Biochemist: A tryptophan on a strand, with arginines all around it, marks this site on an SRPBCC family protein from Actinomycetes.

The target sequence is: MATARHLTRAGRPCPAGSRRTPGGRGGGLCDAEPVSDTSVRSHEESIVVLAPAQAVYDVVSDVPRTGEWSPVCRSCRWDDEATAGQVGAWFTGRNEWADRVWETRSQVAVADRGREFAWVVGGTLVRWGFRLAPADRGTSLTESWEFLPAGIARFRERHGDRADEHILDRTRQALDGIPKTLAAIKRIVEGGGRGDRQPGP

The starting minibinder, 73 residues long, is: GMSNDEIQEVFEKVEDEANDSSEDIKEVLEKVLKKFGHDSPDDPIYKFAMKSLLEDKISIFDVLFAVKEILMQ

This is the structural model for those sequences.
């Protein structure tokens, strides 16, 4: 059954990547865009971590520890330990989802201690990042993800007729993974394992 | 066959494509081995490469580098 709400005209919906009709029931066909295969291309979520921003930063920027919080990455390593944590450094992750195992190299794009740590898969394809901001009792930690235009184009080139399926799969993994990642980081930082808890006075 | 320079160029493209993510690492390796005529399971290069990737858990990037060096003899 085709949906009655499927809108085909190429107007770019500025406030909506969703389908719209001219005339305003939740949107319009505009010189805003086609919405054919467009879907969520970016997402972010936040959690409050009851710790100083520096402590949160030191955990989330410690790339070899990524497997402790990522629902996807099983192991990560700096390609060159001498560059660890620096802008421009590359690291390799071994990832697993369902029955697929794949590996990515990512380049650190931002390493602003206590404020932001961000990287780009393949240097151009998918941007991930952690941003830190003050909260009333600790740090607001935001994880962001963006499937960049170059990444979309590469998936289309590589997968042809199946590209939308692969793009959607990656998008679902990212959206599902962000809250799990944030919750895990919160537990790690606030709990610190057995010996890592910050003692009270 | 191909010169070492041509092999280098092919592997630079394969490494860029592997870094595009999402493809299963076994599928990436099988595609490159097929390109060079080493896709038979009985082939010694196939066996070496698949063992390295799957049993020894060596990264696809390091396996591709090793295969490239074998081909460039």
């Amino acid at each position: 059954m085709a949906t009655a709400r499927h809108l085909t005209r190429a107007g770019r919906p500025c406030p909506a990547g969703s389908r719209r009709t001219p005339g305003g029931r939740g949107g319009g066909l505009c010189d805003a865009e086609p919405v054919s295969d467009t879907s969520v291309r970016s997402h972010e979520e936040s959690i409050v971590v009851l710790a100083p921003a520096q402590a949160v930063y030191d955990v989330v920027s410690d790339v070899p520890r990524t497997g402790e919080w990522s629902p996807v990455c099983r192991s990560c390593r700096w390609d060159d330990e001498a560059t660890a944590g620096q802008v421009g450094a590359w690291f390799t992750g071994r990832n697993e989802w369902a029955d697929r195992v794949w590996e990515t190299r990512s380049q650190v794009a931002v390493a602003d201690r206590g404020r932001e740590f961000a990287w780009v898969v393949g240097g151009t394809l998918v941007r991930w990042g952690f941003r830190l901001a003050p909260a009333d009792r600790g740090t607001s930690l935001t994880e962001s993800w963006e499937f960049l235009p170059a990444g979309i184009a590469r998936f289309r080139e590589r997968h042809g007729d199946r590209a939308d399926e692969h793009i959607l799969d990656r998008t679902r993994q990212a959206l599902d993974g962000i809250p799990k990642t944030l919750a895990a980081i919160k537990r790690i930082v606030e709990g610190g394992g057995r010996g890592d808890r910050q003692p009270g006075p | 066959g191909m010169s070492n320079d041509e092999i280098q160029e092919v592997f630079e493209k394969v490494e860029d494509e592997a870094n595009d993510s999402s493809e299963d690492i076994k599928e990436v390796l099988e595609k490159v081995l097929k390109k060079f005529g080493h896709d038979s399971p009985d082939d010694p290069i196939y066996k070496f490469a698949m063992k390295s990737l799957l049993e020894d858990k060596i990264s696809i990037f390091d396996v591709l580098f090793a295969v490239k060096e074998i081909l460039m003899q």

How do they meet?

Structural biologist: The binder's first helix lies against target R154 and R158. The following loop and the start of helix 2 run along the strand carrying that tryptophan, W102, while helix 4 rests on target E103 through R105. All structures and binding outcomes here are computed predictions, and none comes from an assay.

Biochemist: Each variant builds on the running best, initially the starting design. What does D20->L/E23->Q do?

Structural biologist: Binder D20, in helix 1, touches target L125 and pairs with R154, while loop residue E23 pairs with target R158. The variant is predicted to diminish binding greatly, and no reliable pose emerges. Losing acids beside these arginines may matter, but neither substitution can be blamed separately.

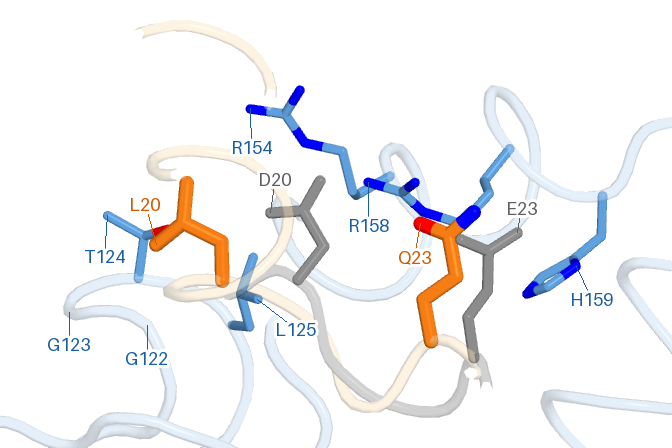
D20->L/E23->Q laid onto the earlier pose, with old side chains gray, new ones orange, and target residues including L125, R154 and R158 blue. These views use one predicted model apiece and draw its polar contacts as dashes; some don't hold up in repeat predictions, and the text doesn't count them.

Biochemist: And E17->Q?

Structural biologist: Binder E17, in helix 1, leans on target R158. Predicted binding is essentially unchanged, so the starting design stays. Glutamine keeps that contact and adds a backbone hydrogen bond, suggesting that this glutamate's charge contributes little.

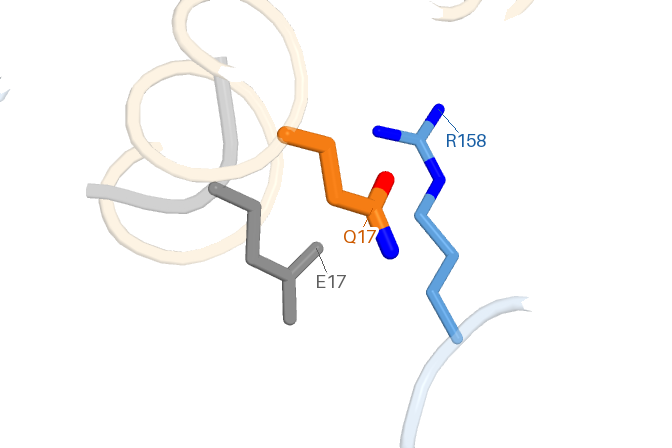
E17->Q beside target R158.

Biochemist: What about Q8->E/I45->L?

Structural biologist: These sit in binder helices 1 and 3, without lasting target contacts. The pair is predicted to boost binding and becomes the running best. Neither new residue engages the target either. Binder D20 trades target R154 for F155 and H159, but the contacts offer no direct explanation for the gain.

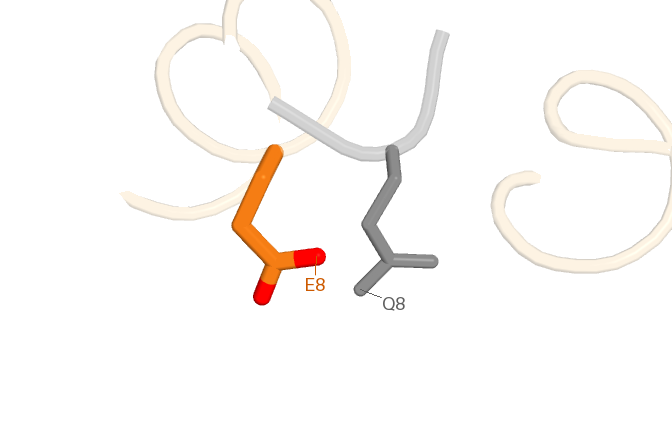
Q8->E, with no target residue near enough to draw.

Biochemist: How does S21->Y fare?

Structural biologist: This binder loop serine nestles against target W102 and hydrogen-bonds to it, while its backbone bonds to target R100 and R170. Tyrosine is predicted to diminish binding. Its ring reaches target W102, T104, V121, V126 and R170, but binder E17, N19 and D20 lose contacts. The bulk probably unsettles the end of helix 1.

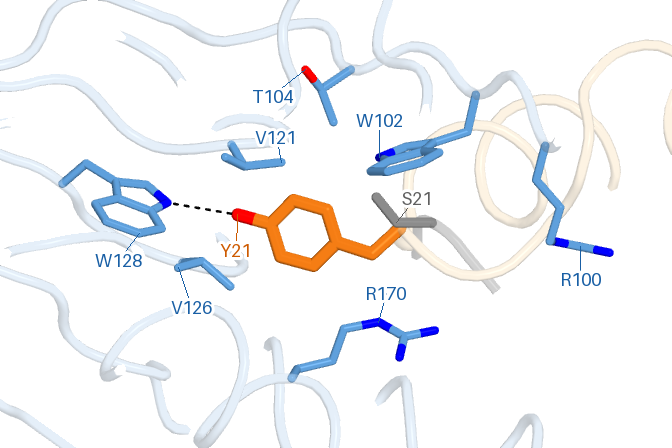
S21->Y among target W102, T104, V121, V126 and R170.

Biochemist: What happens with E15->W/D24->Y?

Structural biologist: Binder E15, in helix 1, grazes target R105, and loop residue D24 hydrogen-bonds to the backbone of target V101. Together the substitutions are predicted to diminish binding sharply, leaving no dependable pose. Tyrosine may be unable to reproduce the aspartate's bond, though the tryptophan could also interfere.

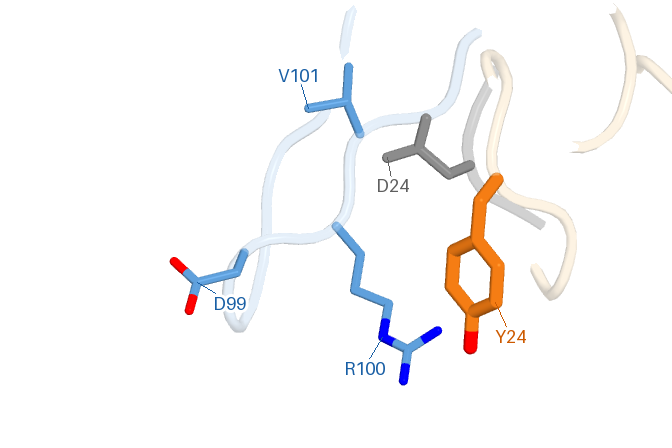
D24->Y near target D99, R100 and V101.

Biochemist: And F61->Q?

Structural biologist: Binder F61, in helix 4, lies across target T92, E103, T104 and R105. Replacing it is predicted to diminish binding. Glutamine finds no stable partner. Although those target residues are polar, their carbon atoms probably offer a surface better suited to a flat, nonpolar ring.

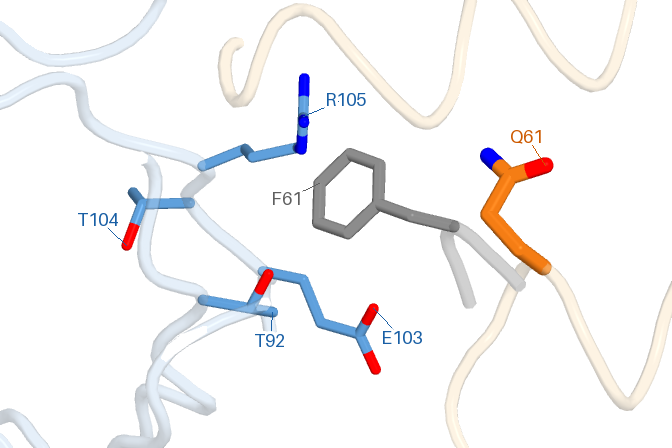
F61->Q by target T92, E103, T104 and R105.

Biochemist: What about E15->D/F61->D?

Structural biologist: That replaces the same ring, along with the binder glutamate skimming target R105. This too is predicted to diminish binding. Neither aspartate holds a contact, the pose shifts, and binder N19 loses its bond to the backbone of target R105. Losing the ring is a plausible cause, given F61->Q.

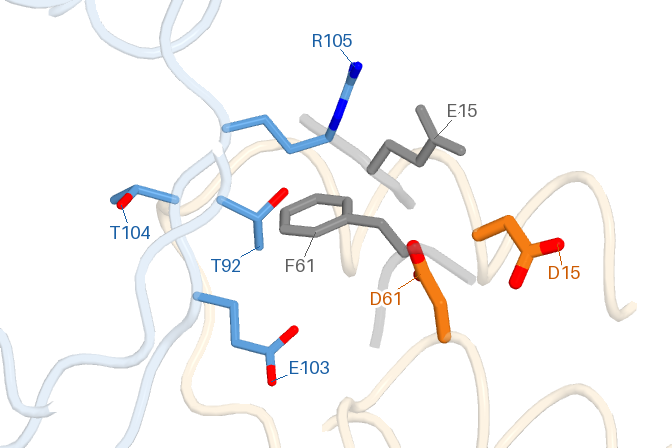
E15->D/F61->D with target T92, E103, T104 and R105.

Biochemist: How about S21->E/S59->H?

Structural biologist: Binder S21 sits against target W102, and loop residue S59 brushes target T92 and E103. The pair is predicted to diminish binding severely, with no trustworthy placement. As with tyrosine, position 21 may lack room for a larger residue, but histidine's share is unknown.

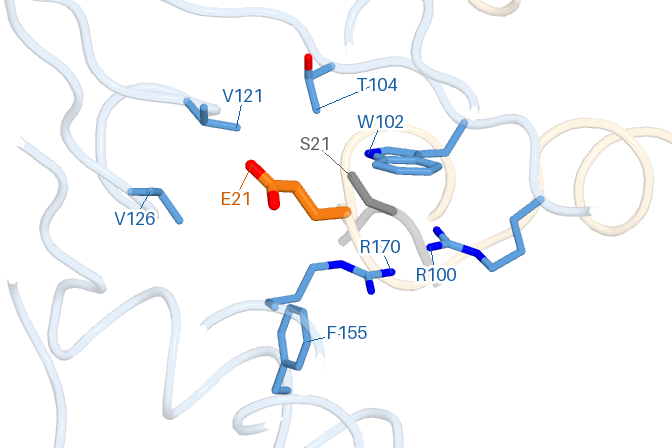
S21->E amid target R100, W102, F155 and R170.

Biochemist: What does E17->Q/A18->M give?

Structural biologist: In the running best, binder E17 rests on target R158 and bonds to it through the backbone, while neighboring A18 hardly reaches target E103. Predicted binding stays about level, and neither substitution is kept. The pose shifts, yet glutamine still meets R158 and methionine only skims E103, so its extra length apparently adds little.

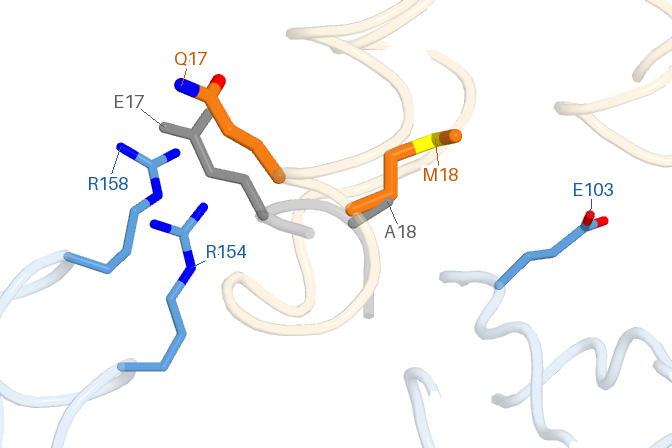
E17->Q/A18->M near target E103, R154 and R158.

Biochemist: And E17->D/I25->T?

Structural biologist: Binder E17 has those same contacts with target R158. I25, in binder helix 2, pairs backbone to backbone with target V101 and lies against V101, W102 and E103. This variant is predicted to boost binding and becomes the running best. Aspartate forms salt bridges with both target R154 and R158, while threonine keeps the backbone pairing and bonds to the backbone of target E103. The shorter acid may place its charge better, and the hydroxyl may suit the strand's edge. Either could account for the gain.

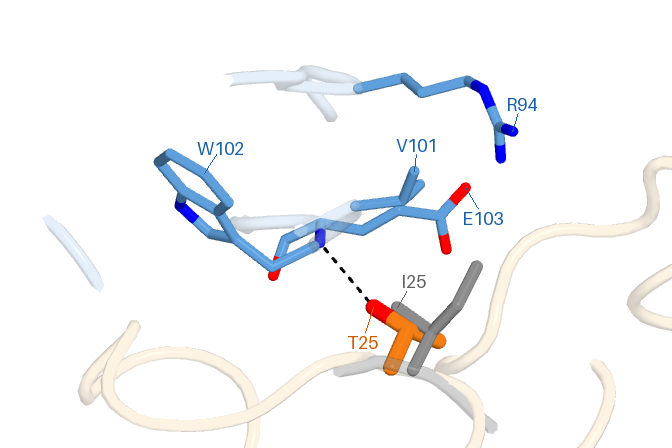
I25->T alongside target V101, W102 and E103.

Biochemist: From there, what does D24->P/T25->V do?

Structural biologist: Binder D24 touches target R100 and bonds to the V101 backbone, and binder T25 makes the strand bonds just described. The change is predicted to diminish binding greatly. Proline makes only glancing contact. Valine keeps the backbone pairing and rests on the strand, but lacks a hydroxyl. Nonpolar contact seems a poor replacement for the side-chain hydrogen bonds, though proline may also strain the loop.

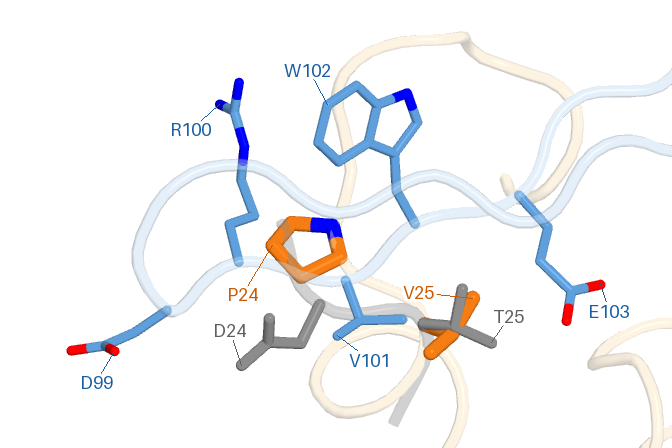
D24->P/T25->V along target R100, V101, W102 and E103.

Biochemist: What about D17->E/S21->E?

Structural biologist: Binder D17 bridges target R154 and R158, and binder S21 bonds to target R100 and W102. Two glutamates here are predicted to diminish binding steeply, and no convincing pose remains. Earlier designs dock with E17, whereas both variants carrying E21 lack a reliable pose, so suspicion falls mainly on position 21.

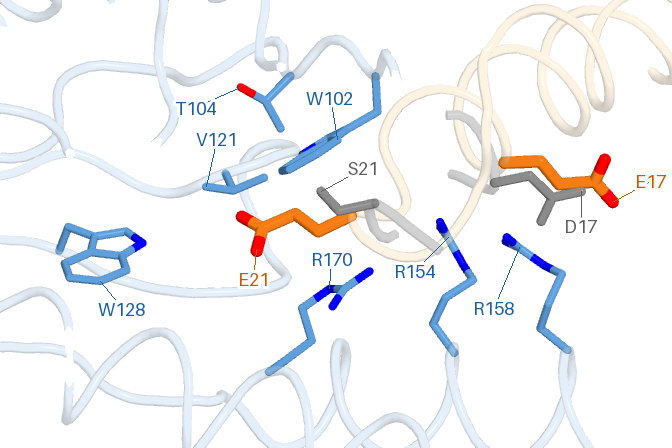
D17->E/S21->E with target W102, R154, R158 and R170.

Biochemist: And D20->L by itself?

Structural biologist: Binder D20 now touches target F155, forms salt bridges with R158 and R170, and hydrogen-bonds to H159. Leucine is predicted to boost binding and joins the running best. It settles among target L125, F147, G151, R154 and F155, keeping the backbone bond to R170. Covering this largely nonpolar pocket probably outweighs the lost salt bridges. Its earlier poor showing may reflect the accompanying E23->Q, or a background that lacks later substitutions such as E17->D.

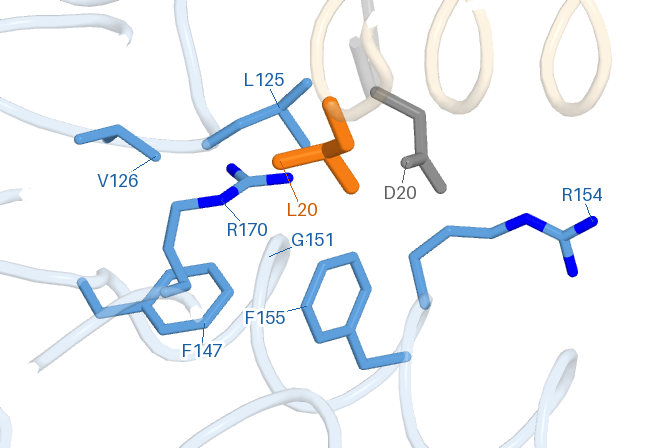
D20->L among target L125, F147, G151, R154 and F155.

Biochemist: How does L20->P/D24->E fare?

Structural biologist: Binder L20 occupies that pocket, and D24 holds the backbone of target V101. These substitutions are predicted to diminish binding drastically, without a credible pose. Proline could distort the end of helix 1, and glutamate could overshoot the bond that aspartate makes.

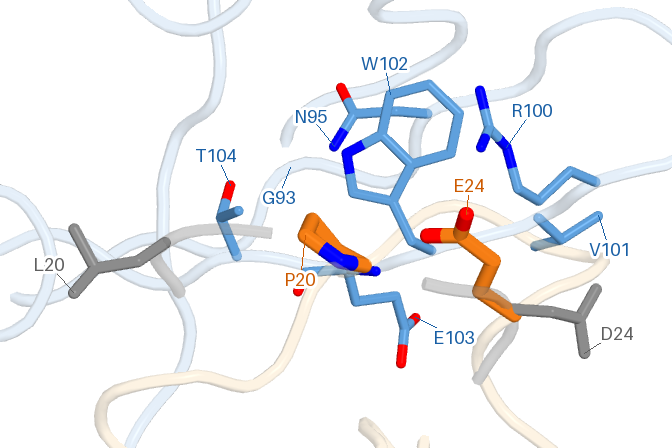
L20->P/D24->E laid onto the earlier pose, near target R100, V101 and W102.

Biochemist: And S22->L/D24->Q?

Structural biologist: Binder loop residue S22 touches target W102 and bonds through its backbone to target R100, close to where D24 holds target V101. The variant is predicted to diminish binding greatly, and its placement is uncertain. This loop may need short polar side chains, although neither substitution is seen alone.

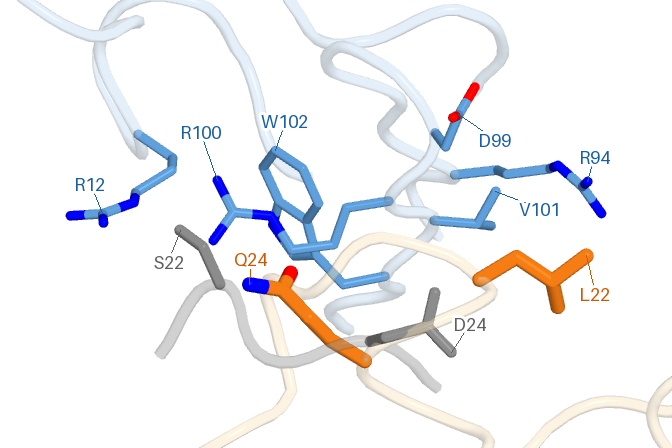
S22->L/D24->Q laid onto the earlier pose, beside target R100, V101 and W102.

Biochemist: What comes of E15->Q/S59->N?

Structural biologist: Binder E15 now forms a salt bridge with target R105, while S59 lightly contacts target R77, T92 and E103. The pair is predicted to diminish binding. Asparagine gains a hydrogen bond to target T92, but glutamine lets go of R105. The new bond may not repay the lost charge pair.

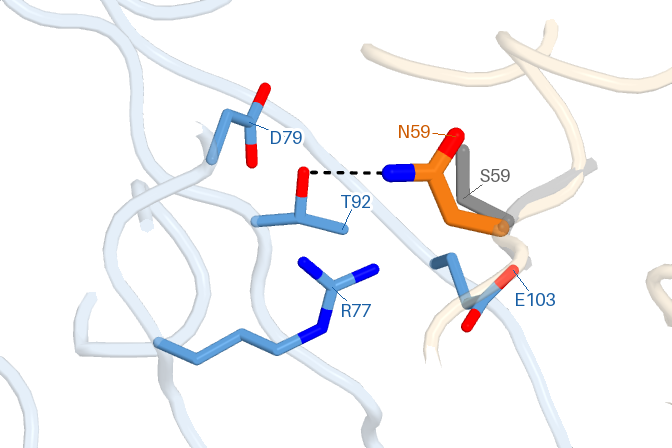
S59->N near target R77, T92 and E103.

Biochemist: What about T25->R/K57->E?

Structural biologist: Binder T25 now directs its strand bonds to target V101, and loop residue K57 bonds through its backbone to target R77. This combination is predicted to diminish binding severely, with no reliable pose to inspect. A long cation may fit poorly along this arginine-flanked strand, but the charge reversal at 57 could contribute.

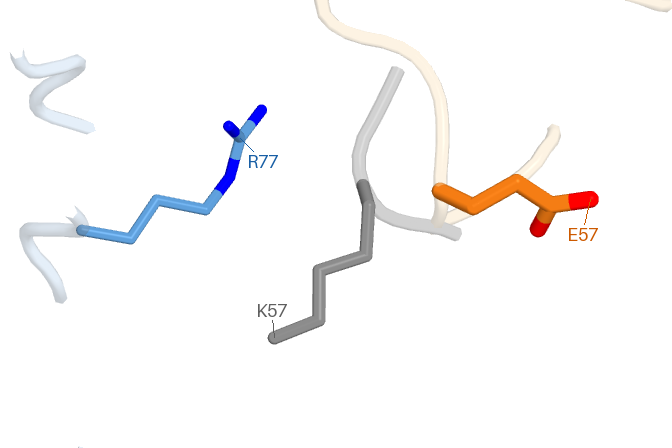
K57->E laid onto the earlier pose, beside target R77.

Biochemist: And D17->E/F61->M?

Structural biologist: Binder D17 pairs with target R154 and R158, and F61 covers target E103 through R105. Changing both is predicted to diminish binding sharply, and the binder finds no dependable position. Lengthening the acid and removing the ring may loosen two separate anchors at once.

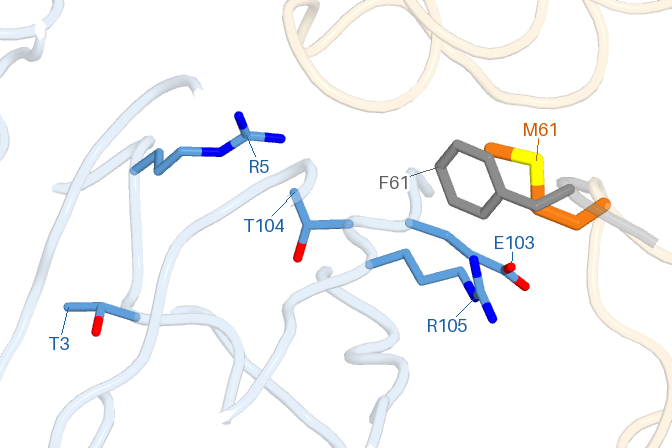
F61->M by target E103, T104 and R105.

Biochemist: Which design is best overall?

Structural biologist: The one carrying Q8->E/E17->D/D20->L/I25->T/I45->L. Together these are predicted to boost binding greatly over the start, with a confidently modelled interface.

Its sequence is: GMSNDEIEEVFEKVEDDANLSSEDTKEVLEKVLKKFGHDSPDDPLYKFAMKSLLEDKISIFDVLFAVKEILMQ

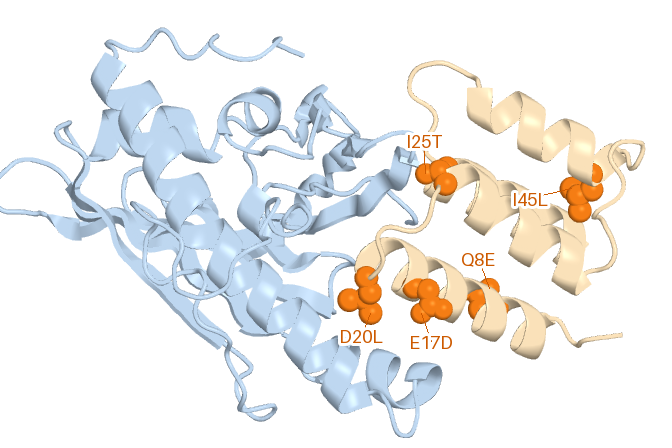
The whole final complex, with the target pale blue, the binder pale orange, and side chains that differ from the start as orange spheres.

Biochemist: So what does this target want from a binder?

Structural biologist: The predictions favor a leucine at binder position 20, in the pocket lined by target L125, F147 and F155, with complementary charges nearby. Binder D17 pairs with target R154 and R158, binder E15 with target R105, and binder K13 with target E157. Along the target's W102 strand they favor small polar binder residues, S21, S22, D24 and T25, with the backbone of 25 paired to target V101. At binder position 61 they favor an aromatic ring over target E103 through R105.

They disfavor bulk at 21 and polar replacements for F61. Replacing D24 or putting proline in this stretch also looks risky, though that evidence comes entirely from paired substitutions. Even among so many arginines, the predictions do not favor an acid everywhere: positions 20 and 61 do best with nonpolar side chains.